# A nanobody at the helical surface of a DUF4375 protein

The starting design is a nanobody modelled against a DUF4375 domain-containing protein from Tissierellia. All structures and binding effects here are predictions, and experiments might show something different.

Target sequence: MKDIDIEELYWEDWDQLAKDNEVLEKIFSYLKDFEARDIDELANMLKLYNNPSGAFTLEFANIIVDLYRYSKSKFIKALKIVKDESINLVYVFRNQKVFTDEDEELKEILMMEELSEEDKEVAKDFFQMYKNICAS

Starting nanobody: QVQLQESGGGLVQPGGSLRLSCAASGFTFSDFLMYWVRQAPEKGLEWVSTISENGKYAYYKDSVKGRFTVSRDNAKNTLYLQMNSLKPEDAAQYYCARDFPFFVDSDYRGQGTQVTVSS

Computed backbone of the complex, before any changes:
């Protein structure tokens, strides 16, 4: 199978693609293999829920949450590349009730050694947006 | 049913200004985040701005920060986008939307209003 280009998937005609279940399963299996995806691929994956076709929005949102649960550091590093997605992803996380205690969650993230200071600022901004959305 | 009606688009020169409005009905407007999104020819929908339910917090795409201002009047069920210093790349059909990441169903956005920027 040729390498999947996630940036090109954003522009795909998903209504037409959805007619082929084998192709769909291969694409979703590729996206869910977080260990094999580099950070740039993961950043492009964070945008797929907003694809122009409007297809599979919930499925893509679920994969984003699964990435976060798999590796918070990979999520934060990918988000740093696509910061314009932050408020929309906060909305996804709010709707899926990802956090039980967002303050404790942020504290744990800020102690992670694999995160740079810039990475930690991205996390702080994301969680501040989350708190702002809950307060409004 | 949910209804959103955009207005206020038009033709302006680079550097000009427009104020878009979005009239909402069929839902409790103040319970929802509201979004401005846009679509240029041969491009996908692009997020532009989000405003919180009570209007206290506003967020913008980096390329429009400092030029665009989103606001809402919950008493009038109306969303606004003030667009200043317009550039050719801002030309698009502009939509207001409820629940942007999940507005696959067109019932959660209006029919749009065209913004054209040309010399």
């Amino acid at each position: 199978m040729k390498d999947i280009d996630i940036e090109e998937l954003y522009w795909e005609d998903w209504d037409q693609l959805a007619k082929d279940n084998e192709v769909l399963e291969k694409i979703f299996s590729y996206l869910k293999d977080f260990e094999a995806r580099d950070i740039d691929e993961l950043a492009n994956m964070l945008k797929l829920y907003n694809n122009p076709s409007g297809a599979f929005t919930l499925e893509f949102a679920n994969i984003i949450v699964d990435l976060y649960r798999y590796s918070k550091s990979k999520f934060i590093k990918a988000l740093k590349i696509v910061k314009d997605e932050s408020i929309n992803l906060v909305y996804v996380f709010r709707n899926q009730k990802v956090f039980t205690d967002e303050d404790e969650e942020l504290k744990e993230i800020l102690m992670m050694e694999e995160l740079s200071e810039e990475d930690k600022e991205v996390a702080k901004d994301f969680f501040q947006m989350y708190k702002n959305i809950c307060a409004s | 049913q949910v209804q959103l009606q955009e207005s206020g688009g038009g033709l302006v020169q680079p550097g000009g200004s427009l104020r878009l409005s979005c009239a909402a009905s069929g839902f409790t407007f103040s319970d929802f985040l509201m979004y401005w999104v846009r679509q240029a020819p041969e491009k996908g929908l692009e997020w532009v701005s989000t405003i919180s339910e009570n209007g206290k917090y506003a967020y913008y795409k980096d390329s429009v920060k400092g030029r665009f201002t989103v606001s809402r009047d919950n008493a009038k069920n109306t969303l606004y986008l003030q667009m200043n210093s317009l550039k050719p790349e801002d030309a698009a059909q502009y939509y207001c939307a409820r629940d942007f990441p999940f507005f696959v169903d067109s019932d959660y956005r209006g029919q749009g209003t065209q913004v054209t920027v040309s010399s």

Numbering is sequential along each chain and follows no antibody scheme. The binder's CDR3 gathers Asp99, Pro101 and Phe102 around target Tyr91, joined by Leu33 from CDR1. In CDR2, Thr50 and Tyr59 rest on target Ile87, Tyr57 lies against target Asn132, and Glu53 pairs with target Arg94. Framework residues Trp47, Lys61 and Asp62 meet target Asp84.

## The loops over target Tyr91 and Asn132

Round 1 combines p.Leu33Lys, p.Tyr59Arg and p.Asp99Leu, and there is reason to expect much weaker binding. Binder Leu33 normally touches target Tyr91 and Ile133, while Tyr59 covers target Ile87 and Met129. Positive charges probably suit these largely nonpolar surfaces poorly, and leucine cannot supply Asp99's hydrogen bond to target Tyr91. The variant cannot be placed reliably, so these reasons are inferences.

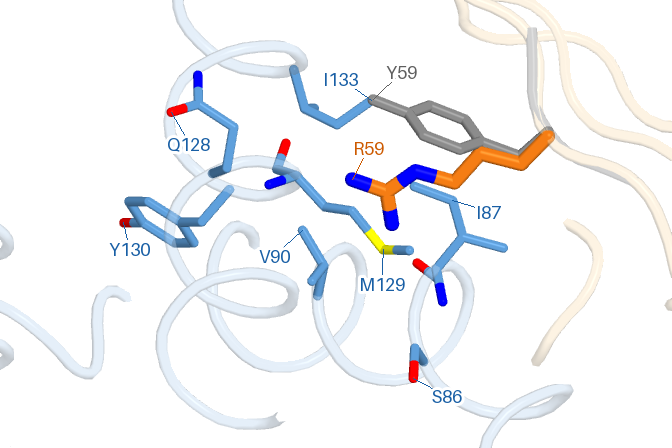
The p.Tyr59Arg replacement, overlaid on the earlier pose near target Ile87, Met129 and Ile133, with the old side chain gray, the new one orange and target residues blue. Throughout, dashed lines are the polar contacts of just the one model drawn; the text goes by what most predictions agree on, which may be fewer bonds.

In round 2, with the working design as baseline, p.Tyr57Thr and p.Phe102Ile sharply lower predicted affinity. Binder Tyr57 had leaned on target Asn132, and Phe102 on target Thr57, Tyr91 and Val92. The smaller, branched side chains may not reach as far, although no dependable pose emerges to show this.

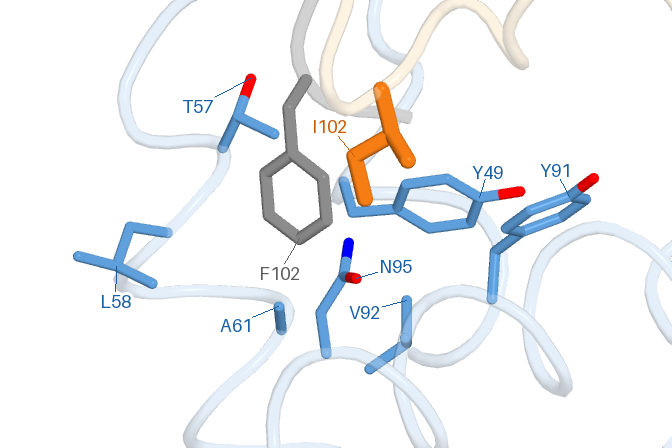
The p.Phe102Ile replacement beside target Thr57, Tyr91 and Val92.

Round 3 brings p.Leu33Tyr, p.Thr50His, p.Ser52Arg and p.Tyr57Arg, and the variant loses heavily to the working design on computed affinity. Its placement is uncertain. Larger rings at binder positions 33 and 50 might crowd target Tyr91 and Ile87, while the arginines add bulk and charge near target Asn132 and Ser136.

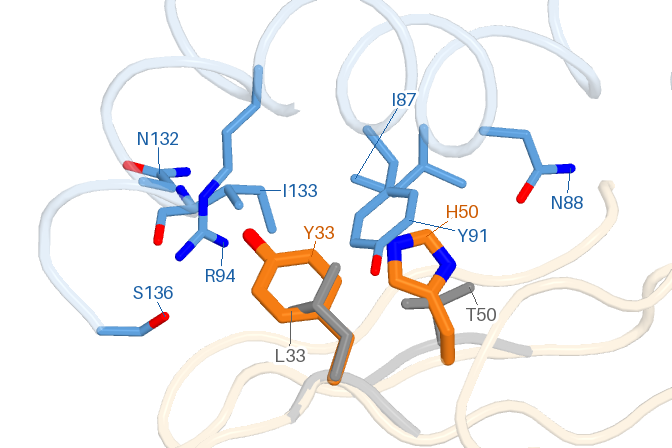
The p.Leu33Tyr and p.Thr50His replacements, overlaid on the earlier pose near target Ile87, Tyr91 and Ile133.

Round 4 pairs p.Tyr59Asn with p.Asp99Leu, which are expected to weaken binding greatly. No convincing complex forms in the model. Asparagine is probably too short to cover target Ile87 and Met129 while hydrogen bonding to Asn132, as binder Tyr59 does, but the loss of Asp99's polar group could matter too.

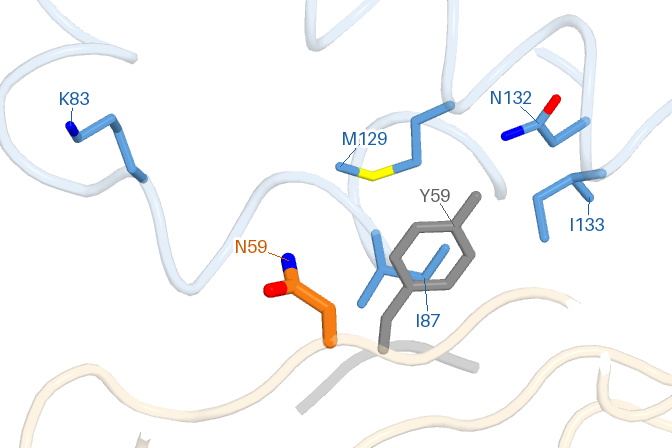
The p.Tyr59Asn replacement among target Ile87, Met129 and Asn132.

In round 5, p.Tyr57Met alone drops predicted affinity far below that of the working design. The tyrosine had packed against target Asn132, and with methionine the whole binder lacks a reliable pose. This isolates position 57 as sensitive and suggests that a flexible hydrophobic chain is a poor substitute for its flat, hydroxyl-bearing ring.

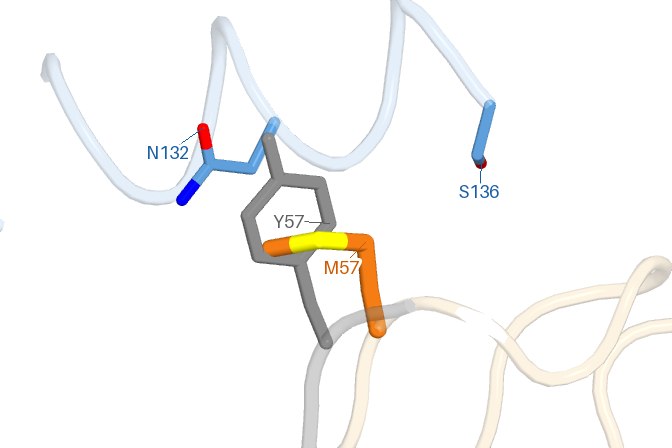
The p.Tyr57Met replacement beside target Asn132 and Ser136.

## CDR3 and CDR2, from rim to centre

Round 6 introduces p.Ser52Thr, p.Ala58Ser, p.Phe103Ile and p.Val104Ile, and the variant roughly ties with the working design on modelled affinity. Binder positions 58 and 103 have no lasting target contact before or after, and position 52 only grazes the surface. Ile104 settles against target Gly54, which valine merely brushed. These peripheral sites appear tolerant, but nothing is carried forward.

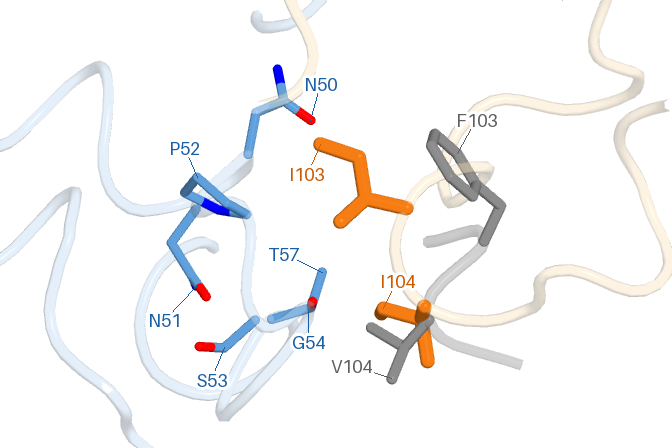
The p.Val104Ile and p.Phe103Ile replacements near target Asn50, Gly54 and Thr57.

In round 7, there is reason to expect that p.Tyr59Thr with p.Pro101Tyr makes binding far weaker. Threonine removes the ring covering target Ile87 and Met129, while tyrosine replaces a compact proline lying against target Tyr49 and Tyr91. Proline also restricts the backbone, so CDR3 may change shape, though the variant's pose is too uncertain to tell.

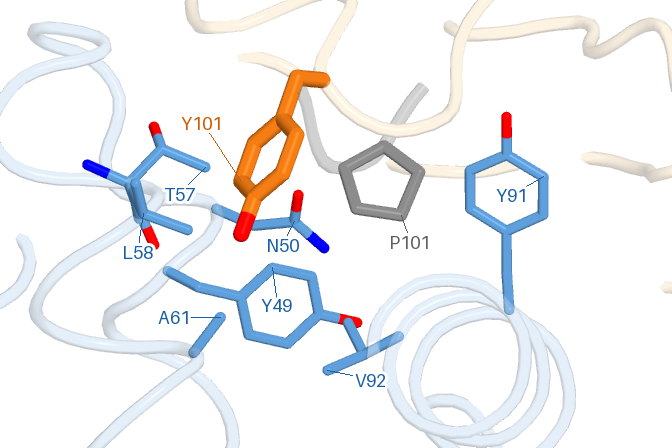
The p.Pro101Tyr replacement, overlaid on the earlier pose near target Tyr49 and Tyr91.

Round 8 applies p.Thr50Val, p.Asn54Asp and p.Phe102Arg, which raise predicted affinity above the baseline. Binder Val50 keeps the contact with target Ile87, while neither Asp54 nor Arg102 holds a steady one, so Phe102's packing disappears. Elsewhere, binder Phe100 gains packing against target Tyr49 and Tyr91, and Asp62 against target Asp84. The benefit may therefore come indirectly, as neighbours settle. All three replacements enter the working design.

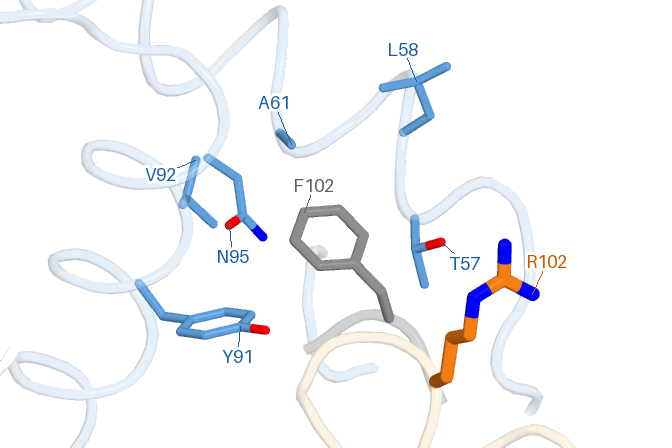
The p.Phe102Arg replacement near target Thr57, Tyr91 and Val92.

Round 9 combines p.Asp54Glu, p.Tyr59Thr, p.Asp99Asn and p.Phe100Arg, and the variant loses by a wide margin on computed affinity. Binder Phe100 had covered target Tyr49, Asn88 and Tyr91, beside Asp99's hydrogen bond to that same Tyr91. Arginine may fit this aromatic patch badly. However, binder Tyr59 is also gone and no trustworthy pose remains, so the causes cannot be separated.

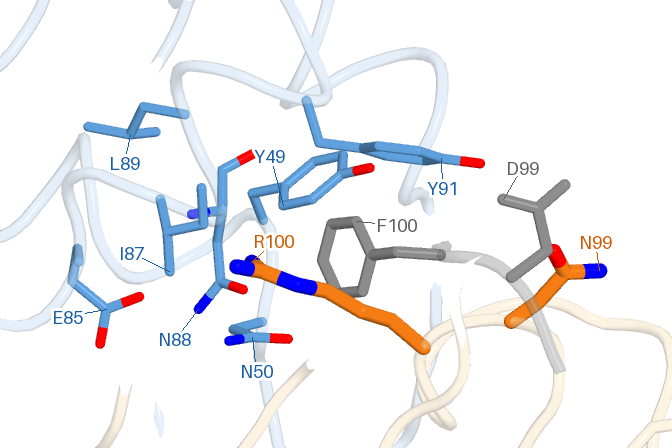
The p.Phe100Arg and p.Asp99Asn replacements, overlaid on the earlier pose near target Tyr49, Asn88 and Tyr91.

In round 10, p.Val50Thr, p.Tyr57Phe and p.Phe103Gly together are expected to make binding weaker. Binder positions 50 and 57 still meet target Ile87 and Asn132, and Gly103 just brushes target Thr57. Yet binder Phe100 loses its packing against target Tyr49 and Tyr91. Glycine may loosen CDR3, or the missing hydroxyl at position 57 may matter. The working design stays unchanged.

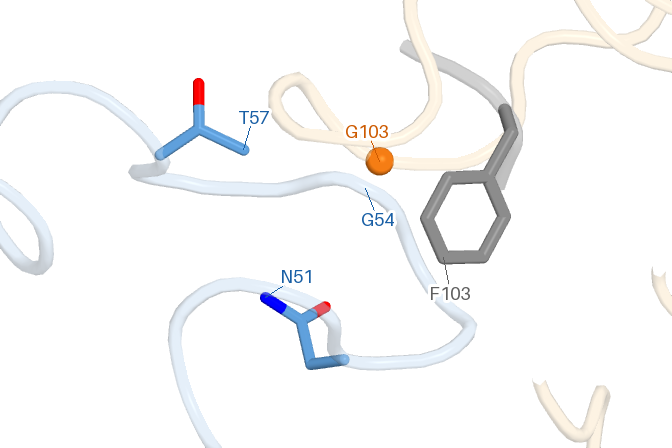
The p.Phe103Gly replacement near target Asn51, Gly54 and Thr57, with the old binder overlaid on the new pose.

## Around target Ile87, Asn88 and the Gly54 loop

In round 11, p.Tyr35Thr raises predicted affinity relative to the working design. This CDR1 tyrosine only skimmed target Asn88 and Tyr91, and threonine makes no persistent contact. Binder Phe100 now reaches target Ile87 and leaves Tyr49, while binder Leu33 loses its packing against target Tyr91. Removing a bulky, little-used ring plausibly gives CDR3 room to reseat. The replacement is kept.

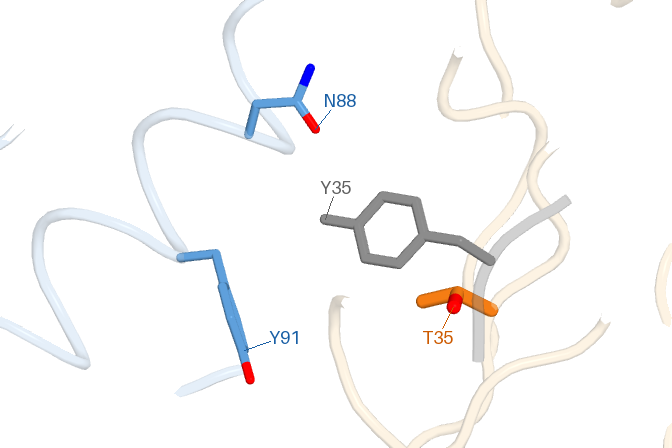
The p.Tyr35Thr replacement beside target Asn88 and Tyr91.

Round 12 adds p.Ala58Thr, p.Phe100Ile, p.Val104Pro and p.Asp107Gly, and this variant wins on modelled affinity. Binder Ile100 preserves the hydrophobic contact with target Ile87 and Tyr91, Pro104 meets target Gly54, and positions 58 and 107 remain without steady partners. The pose shifts, bringing binder Leu33 against target Ile133 and binder Trp47 against target Asp84. A better overall fit may explain the gain, and all four replacements carry forward.

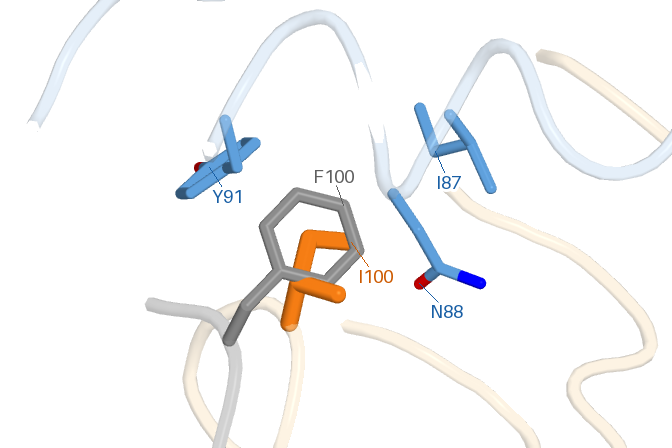
The p.Phe100Ile replacement among target Ile87, Asn88 and Tyr91.

In round 13, there is reason to expect that p.Val50Thr with p.Phe103Ser makes binding stronger. Binder Thr50 still rests on target Ile87. Ser103 gives up phenylalanine's contact with target Asn50, which binder Arg102 takes over. Binder Leu33 and Pro101 gain packing against target Tyr91 and Ile87 respectively. Against that, Trp47 loses a hydrogen bond to the backbone of target Asp84, and Pro104 leaves target Gly54.

Both replacements are kept. Since Thr50 appears here and in round 10 with opposite outcomes, the surrounding loop changes may matter more than the choice between threonine and valine.

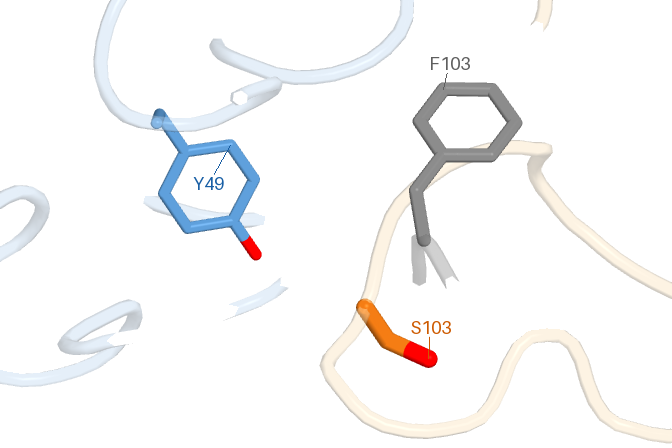
The p.Phe103Ser replacement near target Tyr49, with the old binder overlaid on the new pose.

In round 14, p.Pro104Phe keeps predicted affinity at about the baseline. The ring reaches target Gly54, and binder Ser103 gains hydrogen bonds to target Asn50 and the backbone of Asn51. However, binder Leu33, Pro101 and Arg102 surrender the packing they had just acquired. Gains and losses seem to cancel, and Pro104 stays.

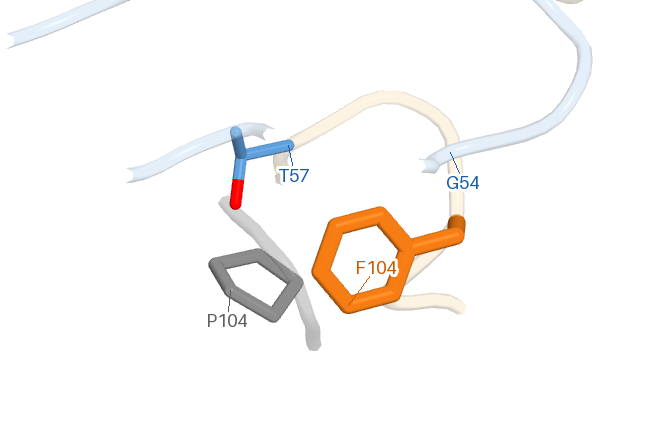
The p.Pro104Phe replacement near target Gly54 and Thr57, with the old binder overlaid on the new pose.

Round 15 combines p.Tyr57Ser, p.Tyr59Phe, p.Ile100Gln and p.Arg102Asn, and the variant loses badly to the working design on computed affinity. With no credible pose, only the old contacts offer clues. Serine removes the ring beside target Asn132, phenylalanine lacks the hydroxyl for bonding to it, and glutamine brings a polar amide to target Ile87 and Tyr91. Asparagine is probably too short to copy Arg102's reach to target Tyr49, Asn50 and Asn51.

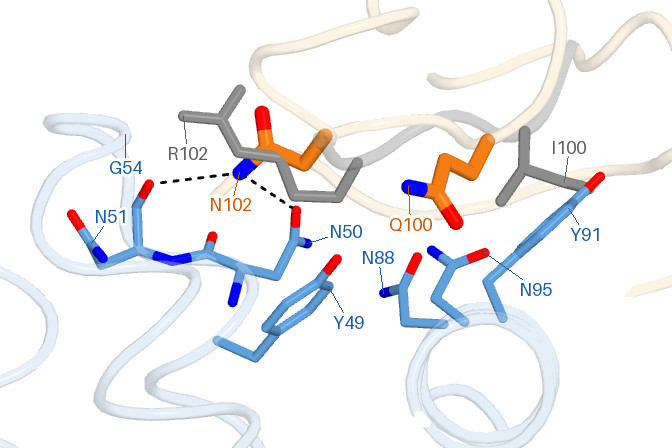
The p.Arg102Asn and p.Ile100Gln replacements near target Tyr49, Asn50, Asn51, Asn88 and Tyr91.

## The interface as a whole

The best design is the one from round 13, predicted to bind far better than the start. It carries p.Tyr35Thr, p.Asn54Asp, p.Ala58Thr, p.Phe100Ile, p.Phe102Arg, p.Phe103Ser, p.Val104Pro and p.Asp107Gly.

Final nanobody: QVQLQESGGGLVQPGGSLRLSCAASGFTFSDFLMTWVRQAPEKGLEWVSTISEDGKYTYYKDSVKGRFTVSRDNAKNTLYLQMNSLKPEDAAQYYCARDIPRSPDSGYRGQGTQVTVSS

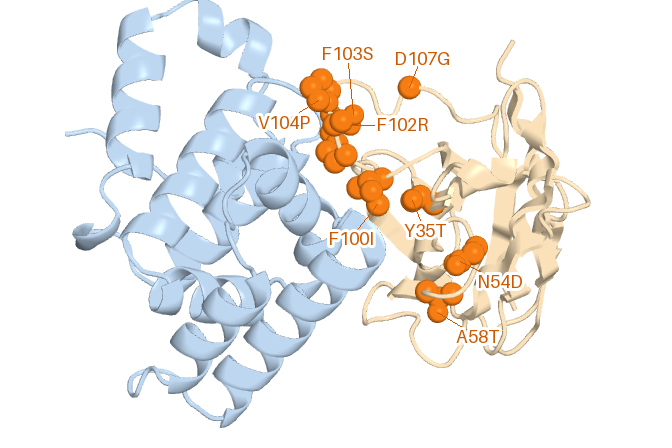
The whole final complex, with the target pale blue, the binder pale orange and side chains that differ from the start shown as orange spheres.

The predictions favor nonpolar cover for target Ile87, Tyr91 and Ile133, supplied by binder Leu33, Trp47, Ile100 and Pro101, with a small branched side chain at position 50. They favor tyrosines at binder positions 57 and 59, the first lying against target Asn132 and the second hydrogen bonding to it while covering Met129. Binder Lys61 retains a salt bridge to target Asp84, although no round tests it.

In the final loop arrangement, binder Arg102 lies along target Tyr49 and Asn50, hydrogen bonds to the backbone of target Asn51, and bonds through its own backbone to target Asn88. Threonine is preferred to tyrosine at binder position 35, the only gain traced to a single replacement, while position 104 accepts varied nonpolar side chains.

The predictions argue against replacing binder Tyr57. Less directly, because those replacements come in groups, they also disfavor giving up Tyr59 or Asp99, adding bulk at positions 33, 50 or 101, and placing charged or strongly polar side chains at positions 33 or 100.